Q: What is the target, and where does the binder sit on it?

A: It is the chemotaxis protein CheW from a Clostridiaceae bacterium. The site combines helices, strands and loops, with several isoleucines flanked by charged residues.

Q: The target sequence is: MSRYFKDDAGELAKKEEEIINTSYLLFTVSDKILALPIINVNVIIQRPELVTIPDMPPYISGLTNYLSRIYPVMDTRKRFNMSKVEYGERTPVILITSDENLNMGIIVDDIVDIKTVDDNKILDVPEEKTGFFNRFVKGFFHIENDNLAYIIDCDALFVTEKEYIMEINELEPESVNGGKSDVEEVKQ

The starting minibinder, of 63 residues, is: MSLEKIVDLRINILDTPGIKPTSLTLEEAKIFMRKKPDWEGYVEDEDGEYEFDEEKGDFVKIN

Backbone model:
Amino acid sequence: MSRYFKDDAGELAKKEEEIINTSYLLFTVSDKILALPIINVNVIIQRPELVTIPDMPPYISGLTNYLSRIYPVMDTRKRFNMSKVEYGERTPVILITSDENLNMGIIVDDIVDIKTVDDNKILDVPEEKTGFFNRFVKGFFHIENDNLAYIIDCDALFVTEKEYIMEINELEPESVNGGKSDVEEVKQ
Amino acid sequence: MSLEKIVDLRINILDTPGIKPTSLTLEEAKIFMRKKPDWEGYVEDEDGEYEFDEEKGDFVKIN
């Protein structure tokens, strides 16, 4: 195996980088199939216990501690102005880091697939499209059965709450752990 | 090595039911696993199960 490769670390590294940069996690929210670049996906967990605090934005469901990091968790249906559903204990939450280094979780309906997609098959959203959902989309591509997958712009998801998320990302895990959820004690 | 060999792969992303990508090759799977150290990858064939080993950068049989 190793003798079959030319031992050119630069060429092999370029090929691997191309694959990871053109790969997407596919998931559903309501009637839409959405995609996130794999590079923005940290992990997927089942819906964790959430801690609520005063003055949260309306589409943030709460905070969770995952591996010593505090994530605000977004209700993605609410973010997109979609109809409500009852979430279960097995409902997926995708933990993501945006290109601007903001950490957040998003609640989604279901996880579908991982696909590598050629750049020449990614279509741009026309500039004249004005629907609220389209504000969060940076492209789309065709998948089976005439379906579309919409590539989500992680930074657009967070744009109105950027400073809130930055503050939450700096909290100490102890302020949300245990039976004491009084964040006011972690003042400075 | 064949980049076109499709494998029966299951990728677990911590505590979630595994994702079974429909068209990944073994080499693509190794690339994902090398770039995502917090992910767990499993390959299954007629001889048993293999788990991705981060130190070796390859799948290793776990029986």
């Amino acid at each position: 195996m190793s003798r079959y490769f030319k031992d050119d670390a630069g060429e092999l590294a370029k090929k691997e980088e191309e694959i990871i940069n053109t790969s997407y996690l596919l998931f559903t929210v309501s009637d839409k199939i959405l995609a996130l670049p794999i590079i923005n996906v940290n992990v997927i967990i089942q819906r964790p216990e959430l801690v609520t605090i005063p003055d949260m934005p309306p589409y943030i469901s709460g905070l969770t501690n995952y591996l010593s990091r505090i994530y605000p968790v977004m209700d993605t249906r609410k973010r997109f102005n979609m109809s409500k559903v009852e979430y279960g204990e097995r409902t997926p939450v995708i933990l993501i880091t945006s290109d601007e280094n903001l950490n957040m979780g998003i609640i989604v309906d279901d996880i579908v697939d991982i696909k590598t997609v050629d750049d020449n098959k990614i279509l741009d959203v026309p500039e004249e499209k004005t629907g609220f959902f389209n504000r969060f989309v940076k492209g789309f591509f065709h998948i089976e059965n005439d379906n579309l997958a919409y590539i989500i712009d992680c930074d657009a998801l967070f744009v109105t709450e950027k400073e809130y998320i930055m503050e939450i990302n700096e909290l100490e895990p102890e302020s949300v752990n245990g039976g004491k959820s009084d964040v006011e004690e972690v003042k400075q | 090595m064949s980049l076109e060999k499709i494998v029966d792969l299951r990728i677990n992303i911590l505590d979630t039911p595994g994702i079974k990508p429909t068209s990944l090759t073994l080499e693509e799977a190794k690339i994902f696993m090398r770039k995502k150290p917090d992910w767990e990858g499993y390959v299954e064939d007629e001889d048993g199960e293999y788990e991705f080993d981060e130190e070796k950068g390859d799948f290793v049989k776990i029986n």

How are candidates judged?

A: Every structure and binding outcome comes from prediction, not measurement. Each candidate makes substitutions in the running best binder, and they carry forward only if it ranks higher.

Q: Do K35P and K36T reduce the binder's hold on the target?

A: Yes, the predicted hold is reduced. Binder K35, in the first helix, pairs with target E17 and rests on I20, while K36, in the following loop, hydrogen-bonds to the backbone of target I38 and V41. The candidate cannot be placed reliably, but both replacements lack lysine's reach and charge.

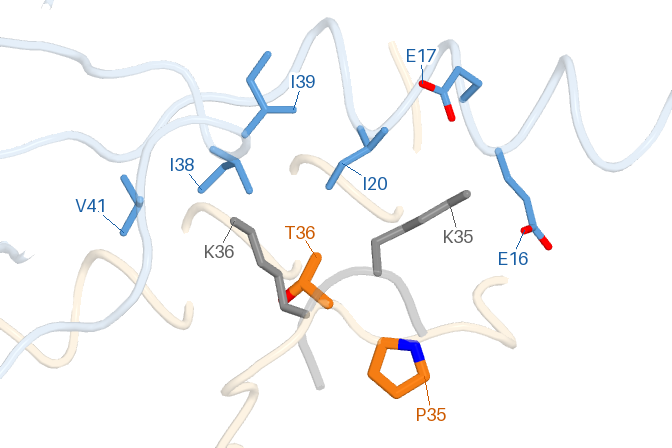
K35P and K36T on the earlier pose near target E17, I20, I38 and V41, with old side chains gray, new ones orange and target residues blue. The close-ups each come from a single predicted structure, whose polar contacts are dashed; a bond that most other predictions lack is treated as absent in the text.

Q: Are D15Q and F32L likely to harm binding?

A: Yes, they are predicted to be harmful. Binder loop residue D15 only grazes target Q46, whereas helical F32 lies against target I20, S23 and I114. Leucine may fill that space less well, though no dependable pose emerges and neither substitution is isolated.

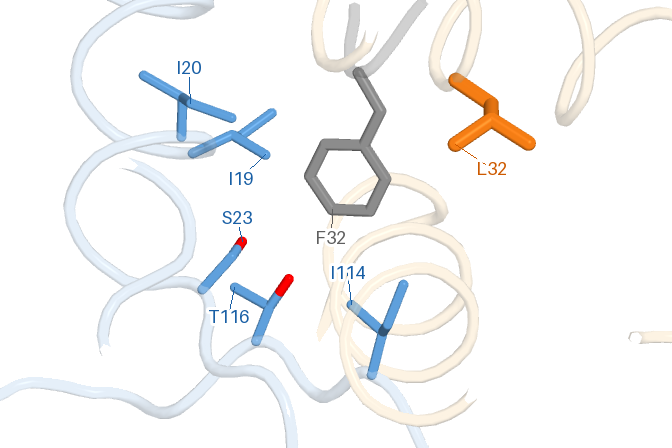
F32L on the earlier pose, near target I20, S23 and I114.

Q: Is M1Y positive, negative or null for affinity?

A: Negative, by prediction. The binder's first residue has no lasting target contact, and the candidate's placement is uncertain, so the contacts do not explain this result.

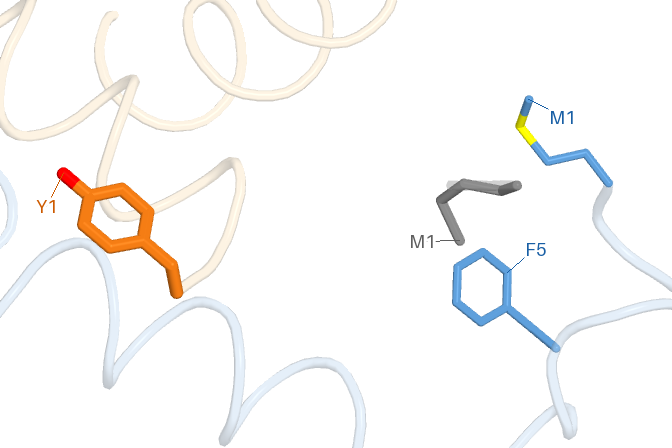
M1Y on the earlier pose, with target M1 and F5.

Q: How does P21V affect the bound state?

A: The modelled bound state is stabilised, making this the running best. In the binder's second strand, proline only brushes target D113 and I114, while valine settles against I114. Valine suits strands, which may help binder K20 gain its backbone hydrogen bond to target I114. The pose shifts, bringing binder L14 and D15 against target V43 and Q46, although binder F32 leaves target I20 and S23, and binder R34 loses its salt bridge to target E16.

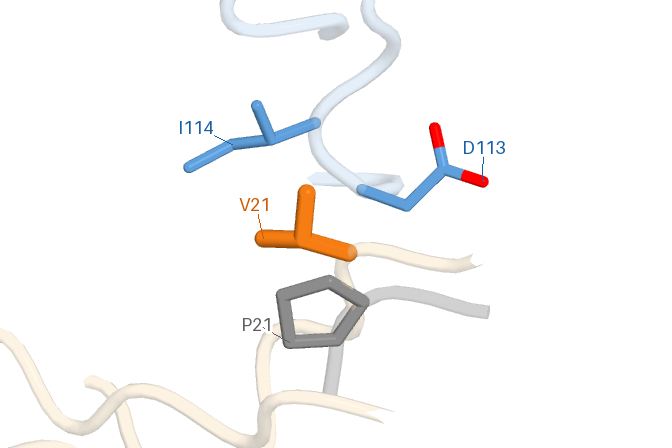
P21V beside target D113 and I114.

Q: Do L3D and I31Y give the target a stronger partner?

A: No, a weaker one is predicted, with no clear pose. Binder L3, in a loop, has no stable contact, but helical I31 fits against target K15, E16 and I19. Tyrosine may be too bulky there, though L3D could also contribute.

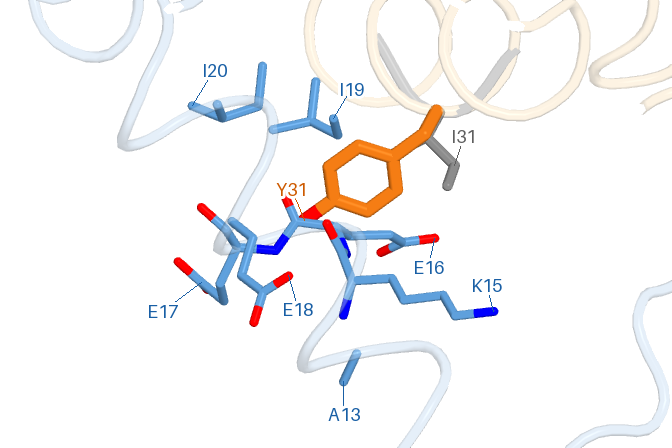
I31Y on the earlier pose, near target K15, E16 and I19.

Q: Would I19Y and K20R strengthen the grip?

A: No, the predicted grip weakens sharply. In the second strand, binder I19 nestles against target I111, D113 and I114, beside the backbone bond from binder K20. No reliable pose remains, perhaps because a large ring disturbs this close pairing, but the two effects cannot be separated.

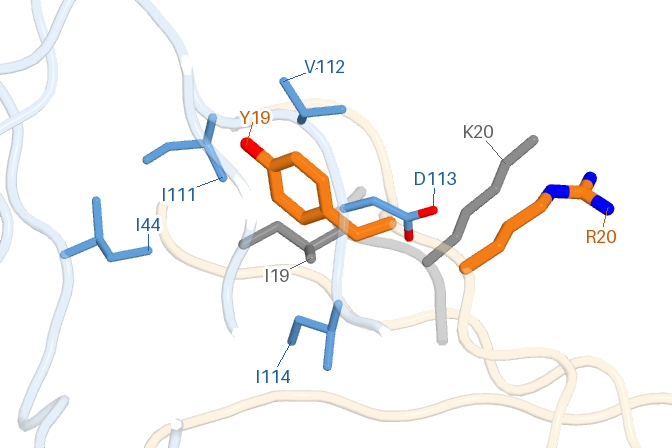
I19Y and K20R near target I111, D113 and I114.

Q: Does K36A loosen the hold?

A: Yes, the computed hold is looser and the placement uncertain. Alanine cannot reproduce this loop lysine's hydrogen bonds to the backbone of target I38 and V41, and offers less surface to I38. As a lone substitution, it suggests that the lysine itself matters.

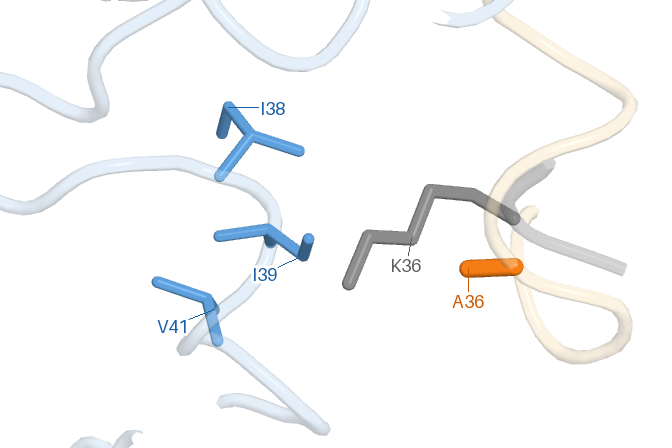
K36A on the earlier pose, near target I38, I39 and V41.

Q: Are E28S and D58E likely to hurt binding?

A: Yes, severely, according to the prediction, which gives no trustworthy pose. Binder E28 leans from the helix onto target I19, while D58, in the fifth strand, makes no consistent contact. Serine may be too short to cover that isoleucine, although D58E cannot be excluded.

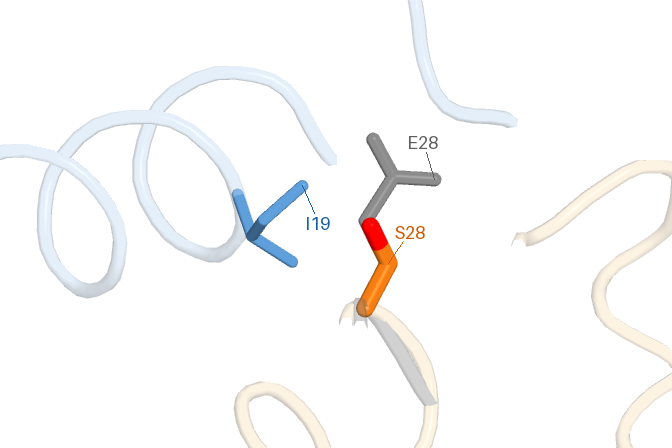
E28S on the earlier pose, beside target I19.

Q: How do K30D and K36P rate for affinity?

A: Negative, the prediction says, and the pose is unresolved. Helical binder K30 has no regular target partner. Proline at 36 removes the amine that bonds to the target backbone, which fits the K36A result without clearing K30D.

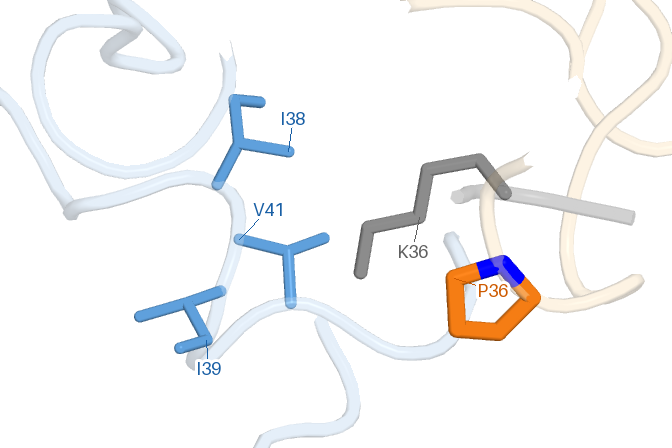
K36P on the earlier pose, near target I38, I39 and V41.

Q: What is the impact of E27V on the bound state?

A: It is greatly destabilised in the model. Binder E27, in the first helix, forms a salt bridge with target K15. Valine has no charge and is less suited to helices, and either could explain why no convincing pose appears.

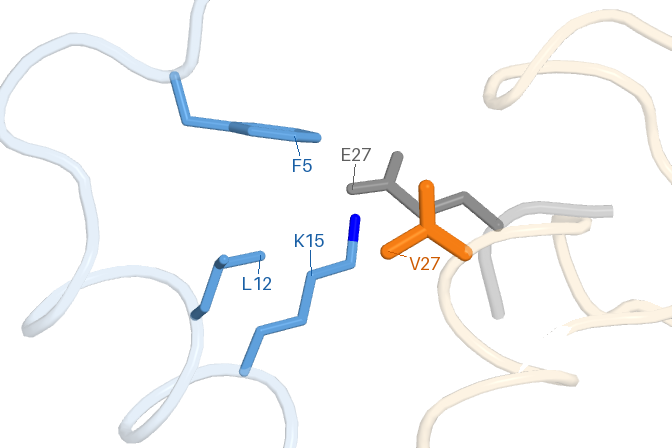
E27V near target F5, L12 and K15.

Q: Do E27F and K36R make a stronger partner than the running best?

A: No, a far weaker one is expected, with no settled placement. Phenylalanine cannot keep the salt bridge to target K15. Arginine retains the loop's positive charge, but its broader tip may fit the backbone of target I38 and V41 differently. Their separate costs are unknown.

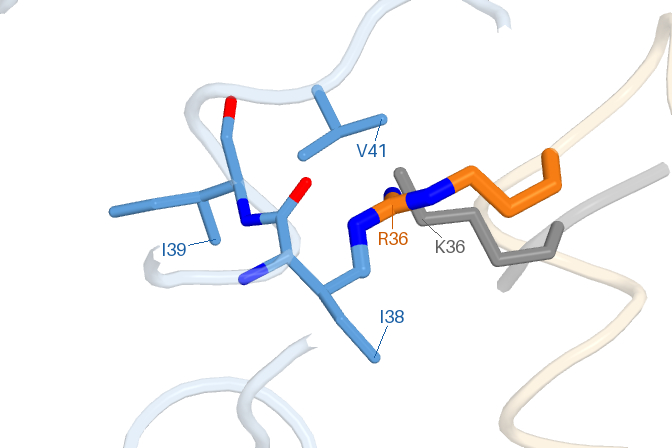
K36R near target I38, I39 and V41.

Q: Would E28R and F32A tighten the grip?

A: No, the modelled grip is much weaker. Both helix positions touch target I19 in the running best, and binder F32 also reaches target I38 and I114. Removing the ring may leave a hollow, and the charge reversal may add to the cost, but there is no firm pose to confirm either.

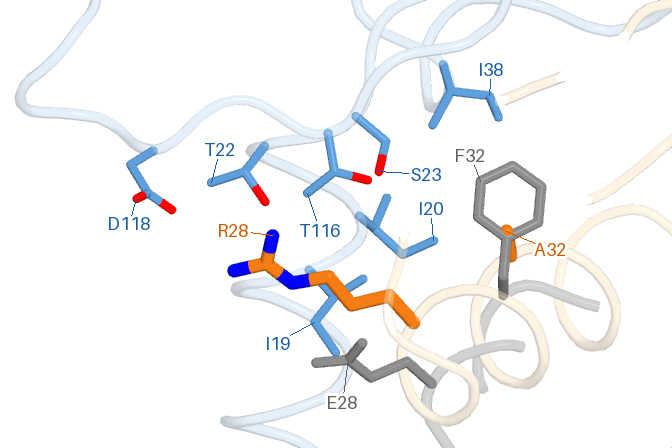
E28R and F32A near target I19, I20, S23 and I38.

Q: Do L14G and T16Y reduce the hold?

A: No, the predicted hold becomes far firmer, and both carry forward. In the second strand, binder T16 touches target I44 and I111. Tyrosine keeps those contacts, extends to target Q46 and P92, and hydrogen-bonds to D110. Glycine gives up the loop leucine's packing against target V43 and Y66, but its flexibility may help binder D15 form a new backbone bond with target I44. The credit belongs to the pair.

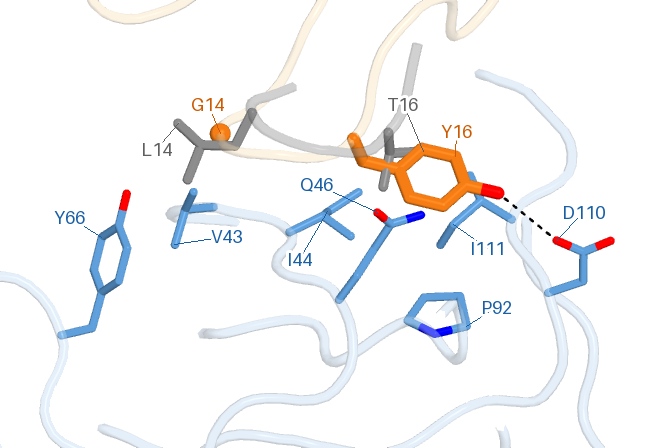
L14G and T16Y among target V43, I44, Q46, Y66, P92, D110 and I111.

Q: Are Y16D and K20V likely to be harmful?

A: Yes, the predicted harm is large, and the binder has no definite placement. Aspartate puts a small charged group where the ring covers target I44, P92 and I111, plausibly a poor match. Binder K20 bonds to target I114 through its backbone, which valine could in principle preserve.

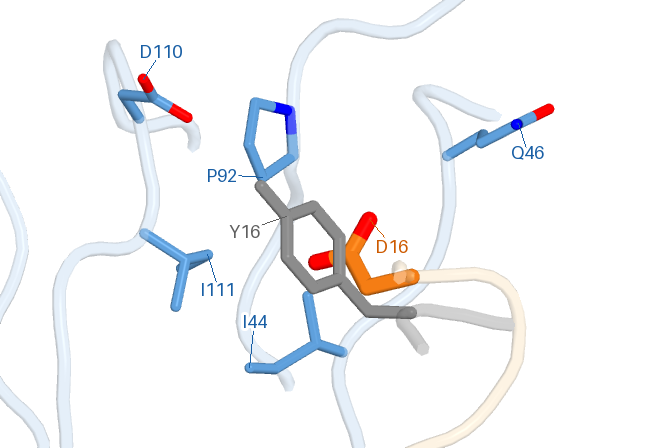
Y16D near target I44, Q46, P92, D110 and I111.

Q: Are Y16N and K20Q positive, negative or null for affinity?

A: Strongly negative, as computed. The binder adopts another pose, with its N16 bonding to target I114 and T116 and its Q20 pairing with target I44. The two strand positions roughly exchange neighbourhoods, and the new bonds apparently fail to make up for the earlier aromatic packing.

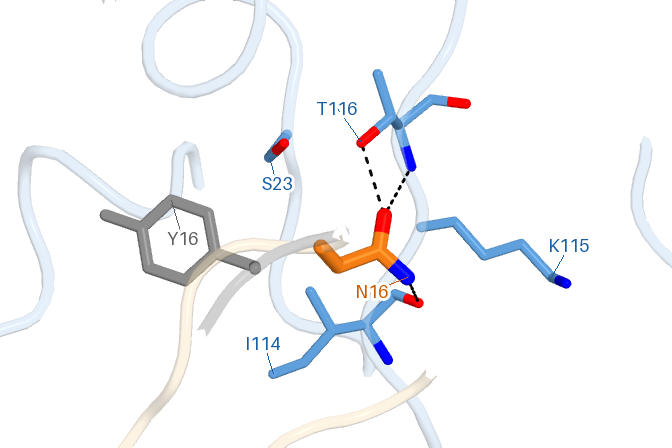
Y16N near target I114, K115 and T116, with the old binder laid onto the new pose.

Q: What do E28W and K36L do to the bound state?

A: They are predicted to destabilise it. Binder positions 28 and 36 previously meet target I19 and the I38 and V41 backbone, respectively. In the altered pose, tryptophan merely skims target I111 and leucine lies on target I114. Extra hydrophobic surface seems a poor exchange for those specific contacts.

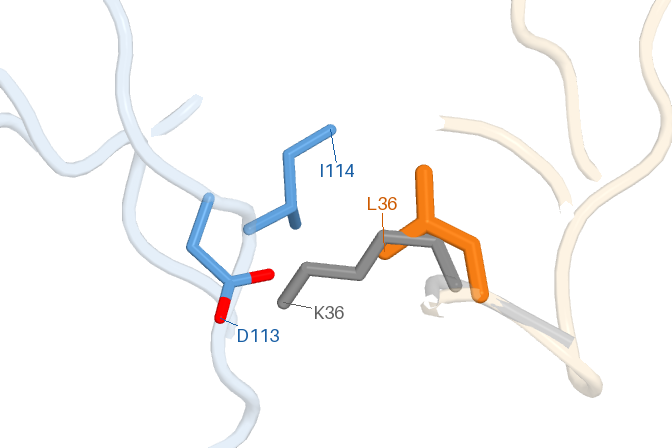
K36L near target D113 and I114, with the old binder laid onto the new pose.

Q: Do E27Q and I31E give the target a stronger partner?

A: No, the modelled partner is weaker. In this running best, binder E27 only grazes target L12, while binder I31 rests against target E16 and I19. The pose changes, and neither replacement keeps a lasting contact. Glutamate at 31 might be repelled by target E16, though it is not tested alone.

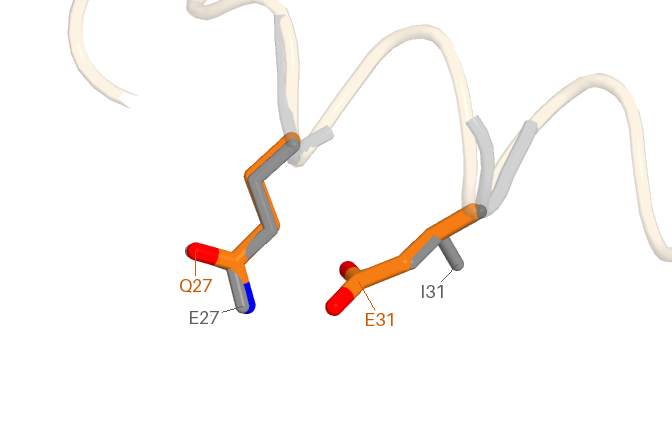
E27Q and I31E with the old binder laid onto the new pose and no target residue close enough to draw.

Q: Would I11L and F32Y strengthen the grip?

A: Yes, predicted binding strengthens, and both are kept. Tyrosine preserves the helix's contacts with target I19 and I20, trades I114 for I38, and hydrogen-bonds to target S23 and T116. A ring with a polar tip seems suited to this mixed patch, although its effect is not isolated. In the first strand, leucine touches target I114 more lightly than isoleucine does. Elsewhere, binder Y16 switches its hydrogen bond from target D110 to the R90 backbone.

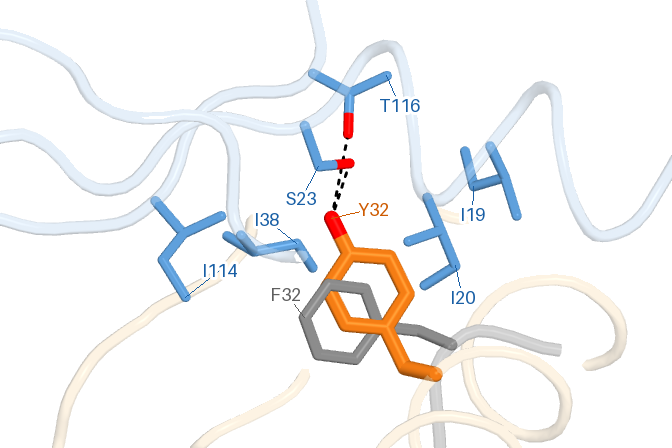
F32Y among target I19, I20, S23, I38, I114 and T116.

Q: Which design is best overall?

A: The one carrying I11L, L14G, T16Y, P21V and F32Y, which ranks far above the start and has a confidently predicted interface. Its sequence is: MSLEKIVDLRLNIGDYPGIKVTSLTLEEAKIYMRKKPDWEGYVEDEDGEYEFDEEKGDFVKIN

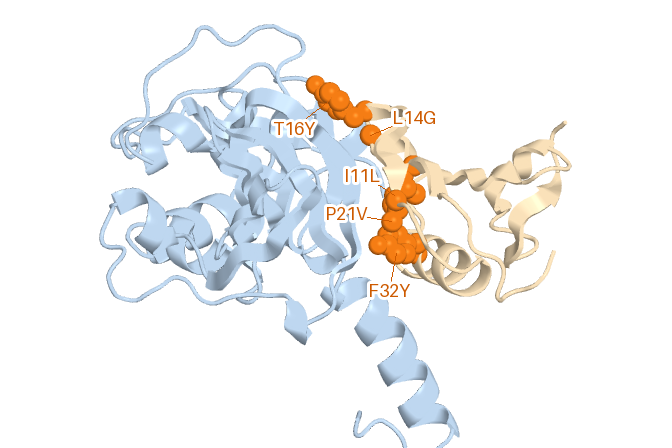
The final complex, with the target pale blue, the binder pale orange and side chains that differ from the start as orange spheres.

Q: What does this target want from a binder?

A: Along the target's strands, the predictions favor backbone bonds from binder D15 and K20 to target I44 and I114, surrounded by nonpolar side chains at binder 13, 19 and 21. They also favor tyrosine at 16, together with glycine at 14, to cover target I44, P92 and I111.

On the binder's helix, they favor glutamates at 27 and 28, isoleucine at 31, an aromatic ring able to hydrogen-bond at 32, and positive charges at 34 and 35 facing target E16. Beyond it, binder K36 and W39 supply hydrogen bonds to the target backbone.

They disfavor valine at 27 and replacing K36. Candidates that shrink the rings at 16 or 32, or put tyrosine at 19 or 31, also fare worse, though that evidence comes from paired substitutions.